# Minibinder recognition of a bacterial plasmid maintenance system killer protein

Target, a bacterial plasmid maintenance system killer protein: MQRVALGKLLMIDHAETINDLRMPPANHLEKLSQDRLGQYSIRINNQYRICFTIQNGNEFYDVEIVDYHRG

Starting binder: QRLRRLQRELQRVAEYQFEYTREHYPTYLKAKRAVNAKAAQGGGKLNPQERENQRIVRGFNAWDAEQDRKVDSLLAQIAAAQ

All structures and outcomes described here were predicted computationally, and none was tested in the laboratory.

## 1. Y28→W

The starting binder served as the first parent. Its Y28, in helix 1, lay against target M23 and P24. The mutation Y28→W was expected to reduce affinity and was not kept. Tryptophan touched the same residues, but binder T21 lost target M11, and binder Y25 lost its hydrogen bond to the target M23 backbone. The larger ring may have nudged the helix out of place.

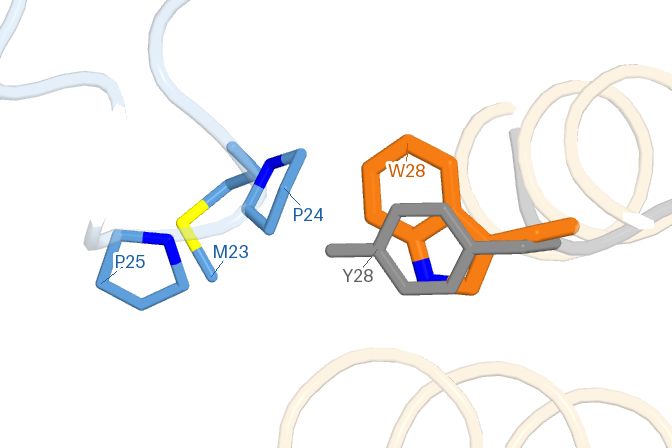
Y28→W beside target M23, P24 and P25, with the old side chain in gray, the new one in orange and target residues in blue. These views use one predicted model apiece and draw its polar contacts as dashes; the discussion ignores those that don't recur across predictions.

## 2. Y25→R

Binder Y25, in helix 1, rested on target M11 and H14 and hydrogen-bonded to the backbone of target M23. Y25→R was strongly disfavored by the calculation. No reliable binding arrangement emerged, so new contacts could not be assigned. A flexible, charged side chain was probably a poor substitute for an aromatic ring on this partly nonpolar surface.

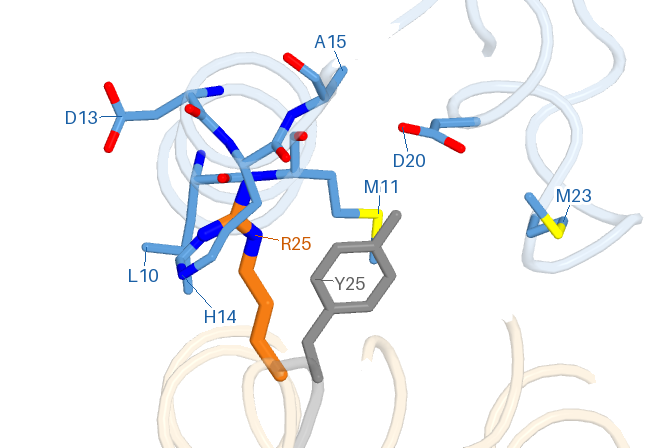
Y25→R, superimposed on the parent's pose, near target M11, H14, D20 and M23.

## 3. R33→Y

In helix 1, binder R33 lay along target E16 and formed salt bridges with it and with target D20. R33→Y came out level with the parent in the prediction and was not adopted. Tyrosine touched and hydrogen-bonded to target D20, while binder K32 gained hydrogen bonds to the target backbone at D20 and M23. These may have offset the loss of the salt bridges and of binder Y25's hydrogen bond.

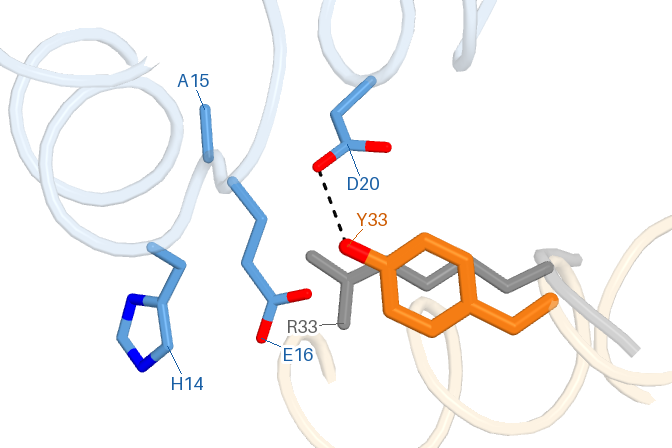
R33→Y with target H14, E16 and D20.

## 4. N61→M

Binder N61, in helix 2, sat against target P25. The N61→M design was expected to be a much weaker binder. It could not be placed on the target with confidence, which left the cause uncertain. The short, polar amide may have fitted a space that the longer methionine did not.

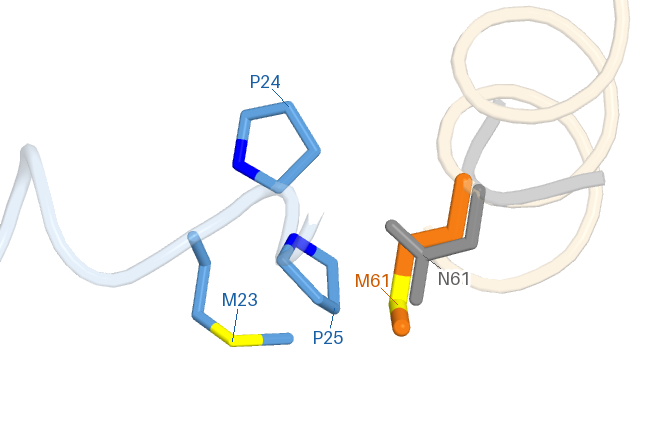
N61→M next to target M23, P24 and P25.

## 5. Y25→A

Y25→A removed the binder ring that covered target M11 and H14, together with the hydroxyl that could bond to the target M23 backbone. The design came out far behind in the prediction. As with arginine, no dependable complex was obtained. This suggested that losing tyrosine was costly even when no charge was introduced.

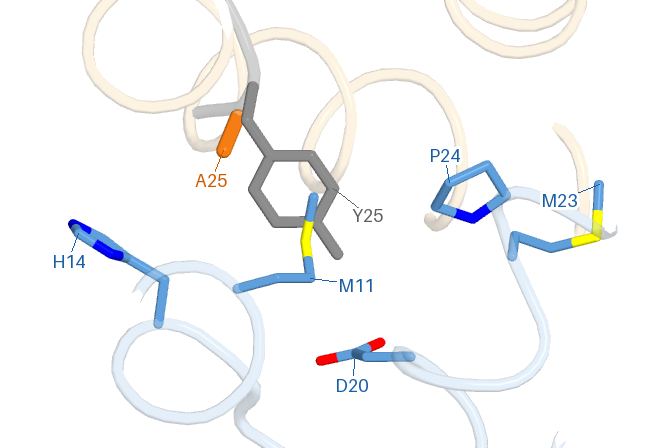
Y25→A among target M11, H14, D20 and M23.

## 6. E15→D

Binder E15, in helix 1, touched target R3 without forming a salt bridge. E15→D was expected to enhance affinity, and this design became the parent. Aspartate did form a salt bridge with target R3, although binder T21 lost contact with target M11. The shorter side chain probably held the same negative charge in a better position for the arginine.

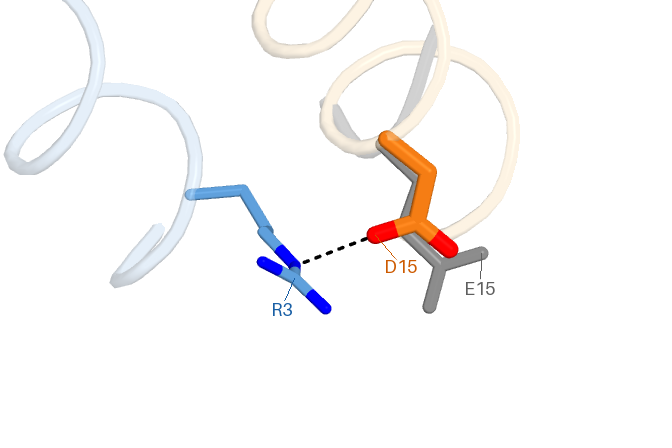
E15→D and target R3.

## 7. P26→Q

Binder P26, within helix 1, only grazed target H14 in the parent. The calculation strongly disfavored P26→Q. Glutamine made fuller contact with the histidine, so the contacts did not explain the result. Proline often bends a helix, and such a bend may have helped neighboring binder residues meet the target.

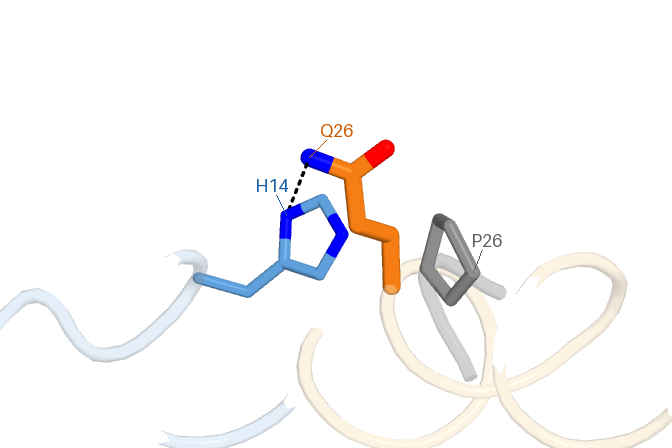
P26→Q alongside target H14.

## 8. F18→Y

The ring of binder F18, in helix 1, lay across target R3, L6 and G7. F18→Y left predicted affinity essentially unchanged, and phenylalanine was retained. Tyrosine met the same residues, and its hydroxyl found no hydrogen-bonding partner on the target. The ring itself seemed to supply the useful contact.

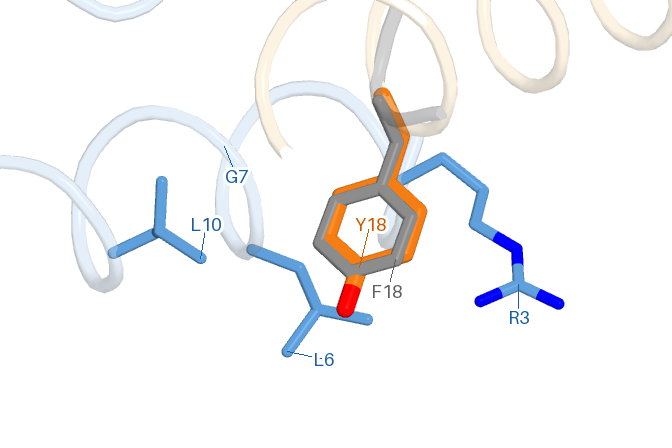
F18→Y with target R3, L6, G7 and L10.

## 9. F18→W

F18→W placed a larger ring where the binder's phenylalanine covered target R3, L6 and G7. The calculation showed no clear preference, and the parent stayed. Tryptophan also reached target L10, but binder R22 lost its contact there, while binder T21 picked up target G7. This patch appeared to accept aromatic rings of different sizes, perhaps because the glycine left room.

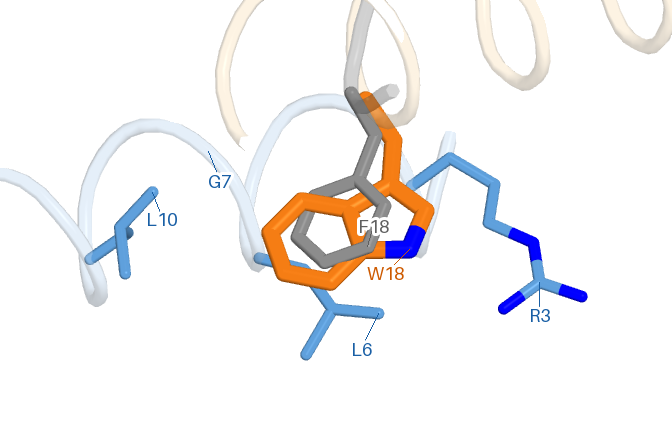
F18→W beside target R3, L6, G7 and L10.

## 10. D64→E

Binder D64, in helix 2, leaned on target P24. With D64→E, the design came out behind in the prediction. Glutamate kept that contact and added a salt bridge to target K8. Elsewhere, binder Q11 and A14 met the target around R3, but binder F18 lost target R3 and G7, and binder N61 lost target P25. The longer side chain may have shifted the binder at a cost that the new ion pair did not repay.

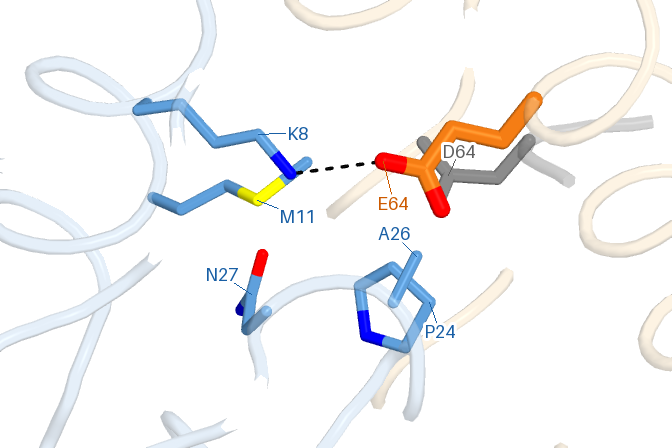
D64→E near target K8, M11, P24 and A26.

## 11. K32→A

In the parent, binder K32 of helix 1 touched target M23 and hydrogen-bonded to the target backbone at D20 and M23. K32→A was favored by the calculation and was carried forward with E15→D. Alanine gave up the hydrogen bonds but still touched the methionine. Those bonds may have been worth less than the cost of immobilizing and desolvating a lysine, and alanine's preference for helices may also have helped.

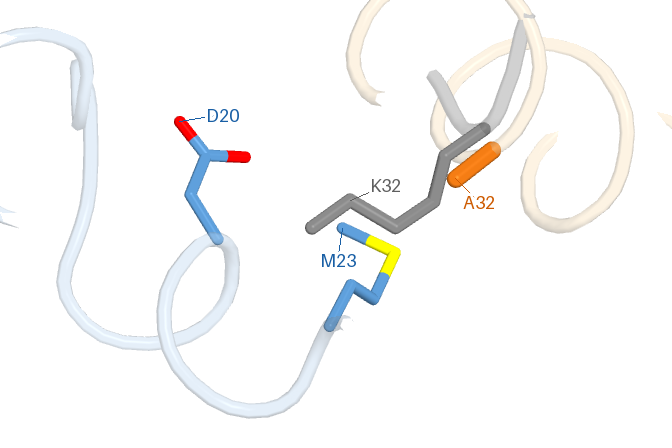
K32→A next to target D20 and M23.

## 12. R33→T

Binder R33 still formed salt bridges with target E16 and D20. R33→T was predicted to bind about as well as the parent and was not kept. Threonine only brushed target D20 and M23. Binder Q11 and A14 gained target R3 and V4, respectively, while binder F18 lost target G7. Together with the tyrosine result, this suggested that the salt bridges gave little net benefit, as is common for ion pairs exposed to water.

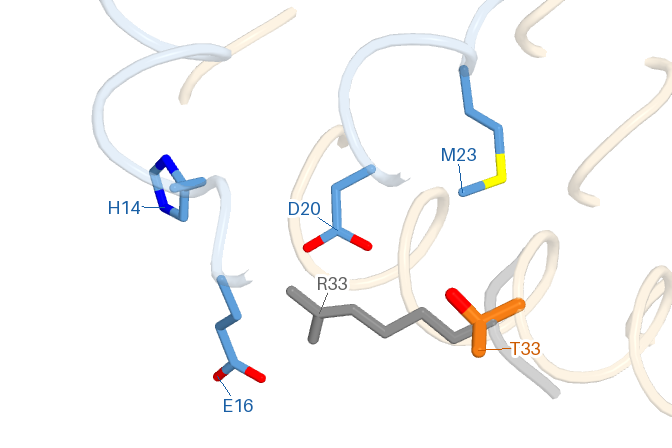
R33→T with target H14, E16, D20 and M23.

## 13. L29→A and D64→S

This design combined L29→A in helix 1 with D64→S in helix 2. Binder L29 had rested against target H14 and D20, and binder D64 against target P24. The pair was expected to reduce affinity sharply. Serine still touched target P24, whereas alanine made no lasting contact with the target. Lost leucine packing was a plausible cause, but neither mutation was examined alone, and removing the aspartate could also have mattered.

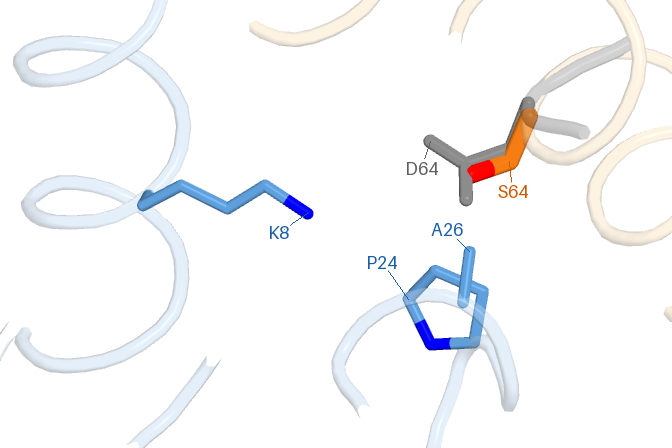
D64→S, one of the paired mutations, near target K8, P24 and A26.

## 14. Y25→A

Y25→A was made again, now in the parent carrying D15 and A32, where binder Y25 still met target M11, H14 and the M23 backbone. A much weaker binder was again expected. This time the contacts could be read: alanine scarcely reached target M11 and H14. Binder Y28 and L29 moved onto target M11, with L29 leaving target D20, and binder F18 traded target G7 for L10. The neighbors apparently rearranged around the gap without making up for the ring.

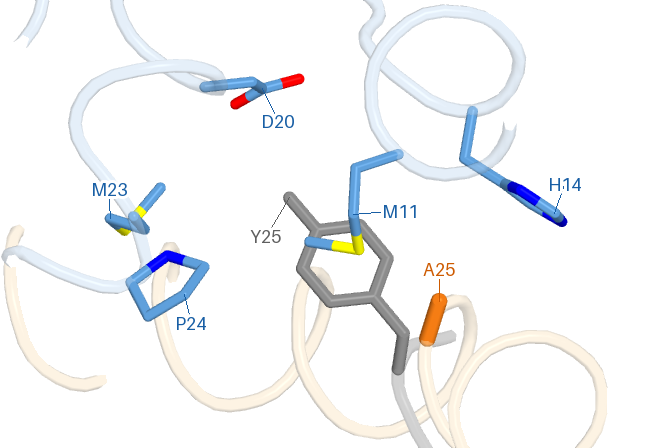
Y25→A beside target M11, H14, D20 and M23.

## 15. L75→P

Binder L75, toward the end of helix 2, contacted target M1 and N45. L75→P was disfavored by the calculation. Proline held no persistent contact with the target, although binder T21 gained target L10. The penalty could have reflected lost nonpolar contact, distortion of the helix by proline, or both.

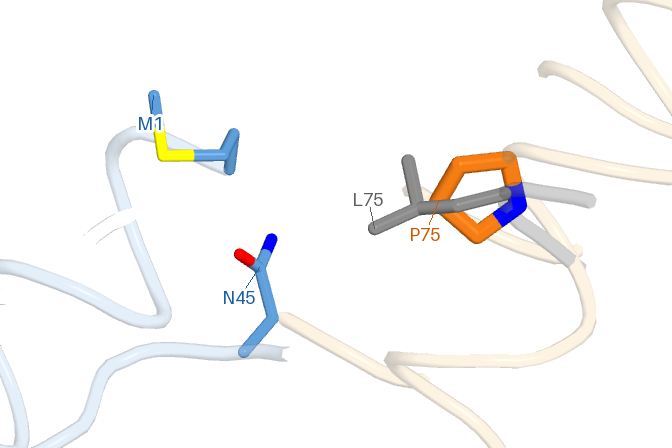
L75→P with target M1 and N45.

## 16. Q17→Y and D68→S

Q17→Y in helix 1 was paired with D68→S in helix 2. Binder Q17 had only skimmed target V4, and binder D68 had formed a salt bridge with target R43. The design came out ahead in the prediction and became the parent.

Tyrosine lay against target V4 and K8 and hydrogen-bonded to the lysine, while binder T21 gained target G7. Serine made only glancing contact with target A26 and R43. Tyrosine plausibly suited a patch offering both hydrocarbon surface and a polar partner, but the contributions of the two mutations could not be separated.

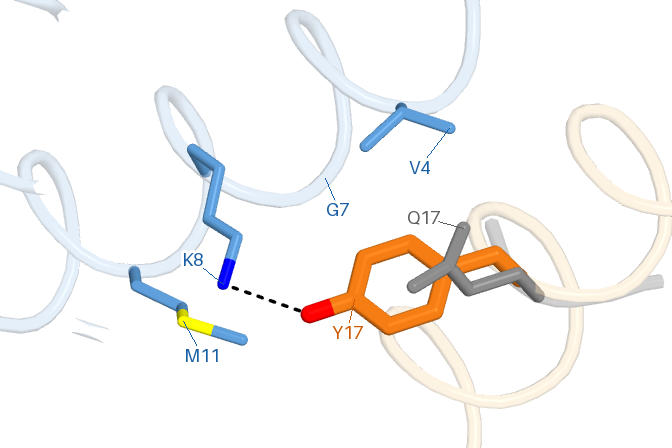
Q17→Y, one of the paired mutations, among target V4, G7, K8 and M11.

## 17. Y25→V

Binder Y25 now touched target L10 as well as M11 and H14, and kept its hydrogen bond to the target M23 backbone. Y25→V was expected to reduce affinity. Valine retained target M11 and H14 but lost L10 and the hydrogen bond. Binder F18 and F60 gained target L10 and M11, respectively, while binder T21 lost target G7 and M11, and binder L29 lost target D20. A branched nonpolar side chain seemed to replace only part of what tyrosine provided.

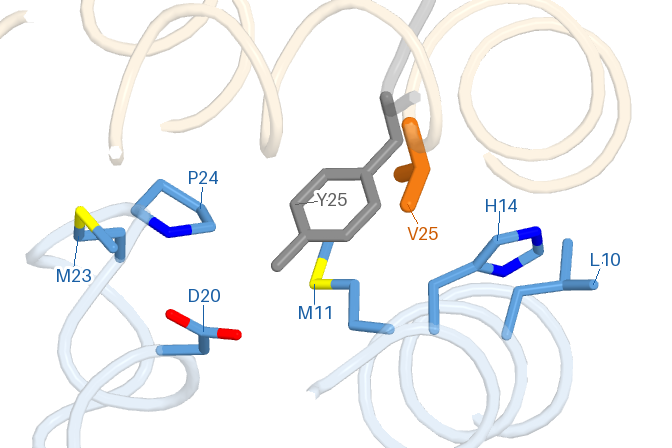
Y25→V near target L10, M11, H14 and M23.

## 18. N36→Q

Binder N36, in helix 1, made marginal contact with target M23. N36→Q was neither favored nor disfavored by the calculation and was not adopted. Glutamine settled against the methionine and hydrogen-bonded to target N19. At the edge of the interface, competition from water and the cost of ordering a longer side chain may have canceled these gains.

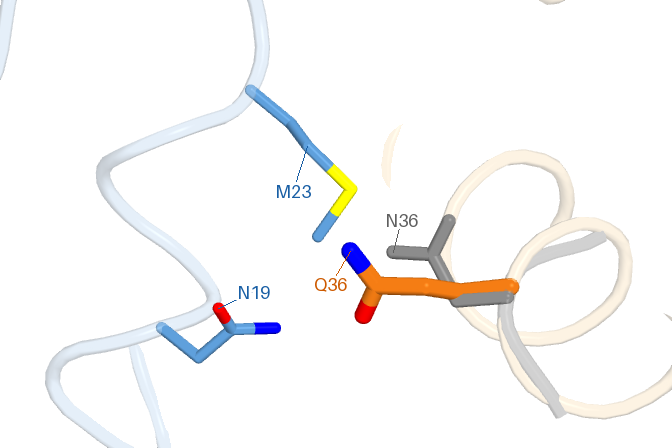
N36→Q alongside target N19 and M23.

## 19. V71→L

Binder V71, in helix 2, lay just within reach of target V4 and N45. V71→L made no appreciable difference to predicted affinity, and the parent was retained. Leucine met target V4 more fully, but binder D72 lost both its contact with target N46 and its hydrogen bond to that residue's backbone. The gain and the losses probably balanced.

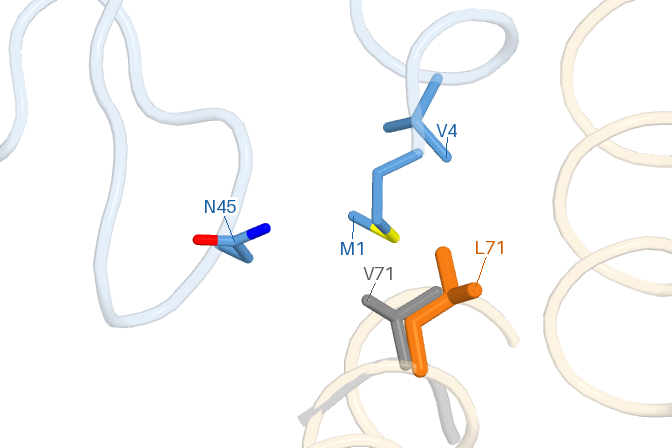
V71→L with target M1, V4 and N45.

## The resulting binder and what the target favored

Design 16 was the best overall. It carried E15→D, Q17→Y, K32→A and D68→S, came out far ahead of the starting binder in the prediction, and had a confidently modelled interface.

Final binder: QRLRRLQRELQRVADYYFEYTREHYPTYLKAARAVNAKAAQGGGKLNPQERENQRIVRGFNAWDAEQSRKVDSLLAQIAAAQ

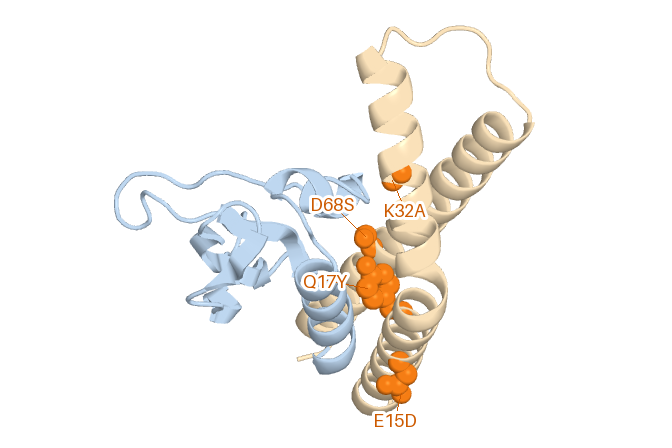
The whole final complex, with the target in pale blue, the binder in pale orange and side chains that differ from the start as orange spheres.

The predictions favored an interface centered on binder Y25, with its ring against target L10, M11 and H14 and a hydrogen bond to the target M23 backbone. Nearby in helix 1, they preferred proline to glutamine at 26, tyrosine to tryptophan at 28, and alanine to lysine at 32. Leucine at 29 probably mattered too, although it was changed only as part of a pair. Toward the target's N terminus, they favored binder D15 opposite target R3 and accepted any of the aromatic rings tried at binder position 18. Binder Y17, over target V4 and K8, was favored in combination with binder S68.

In helix 2, the calculations favored keeping the short, polar binder N61 and D64 against target P25 and P24, and the nonpolar binder L75 near target N45. Binder D72 retained a salt bridge to target R43 but was never varied. Binder positions 33, 36 and 71 tolerated the substitutions tried without benefit.

The predictions argued against small or charged residues at binder position 25, longer side chains at 61 and 64, and proline at 75. They also gave little reason to add a salt bridge or hydrogen bond for its own sake, particularly where the surrounding packing was disturbed.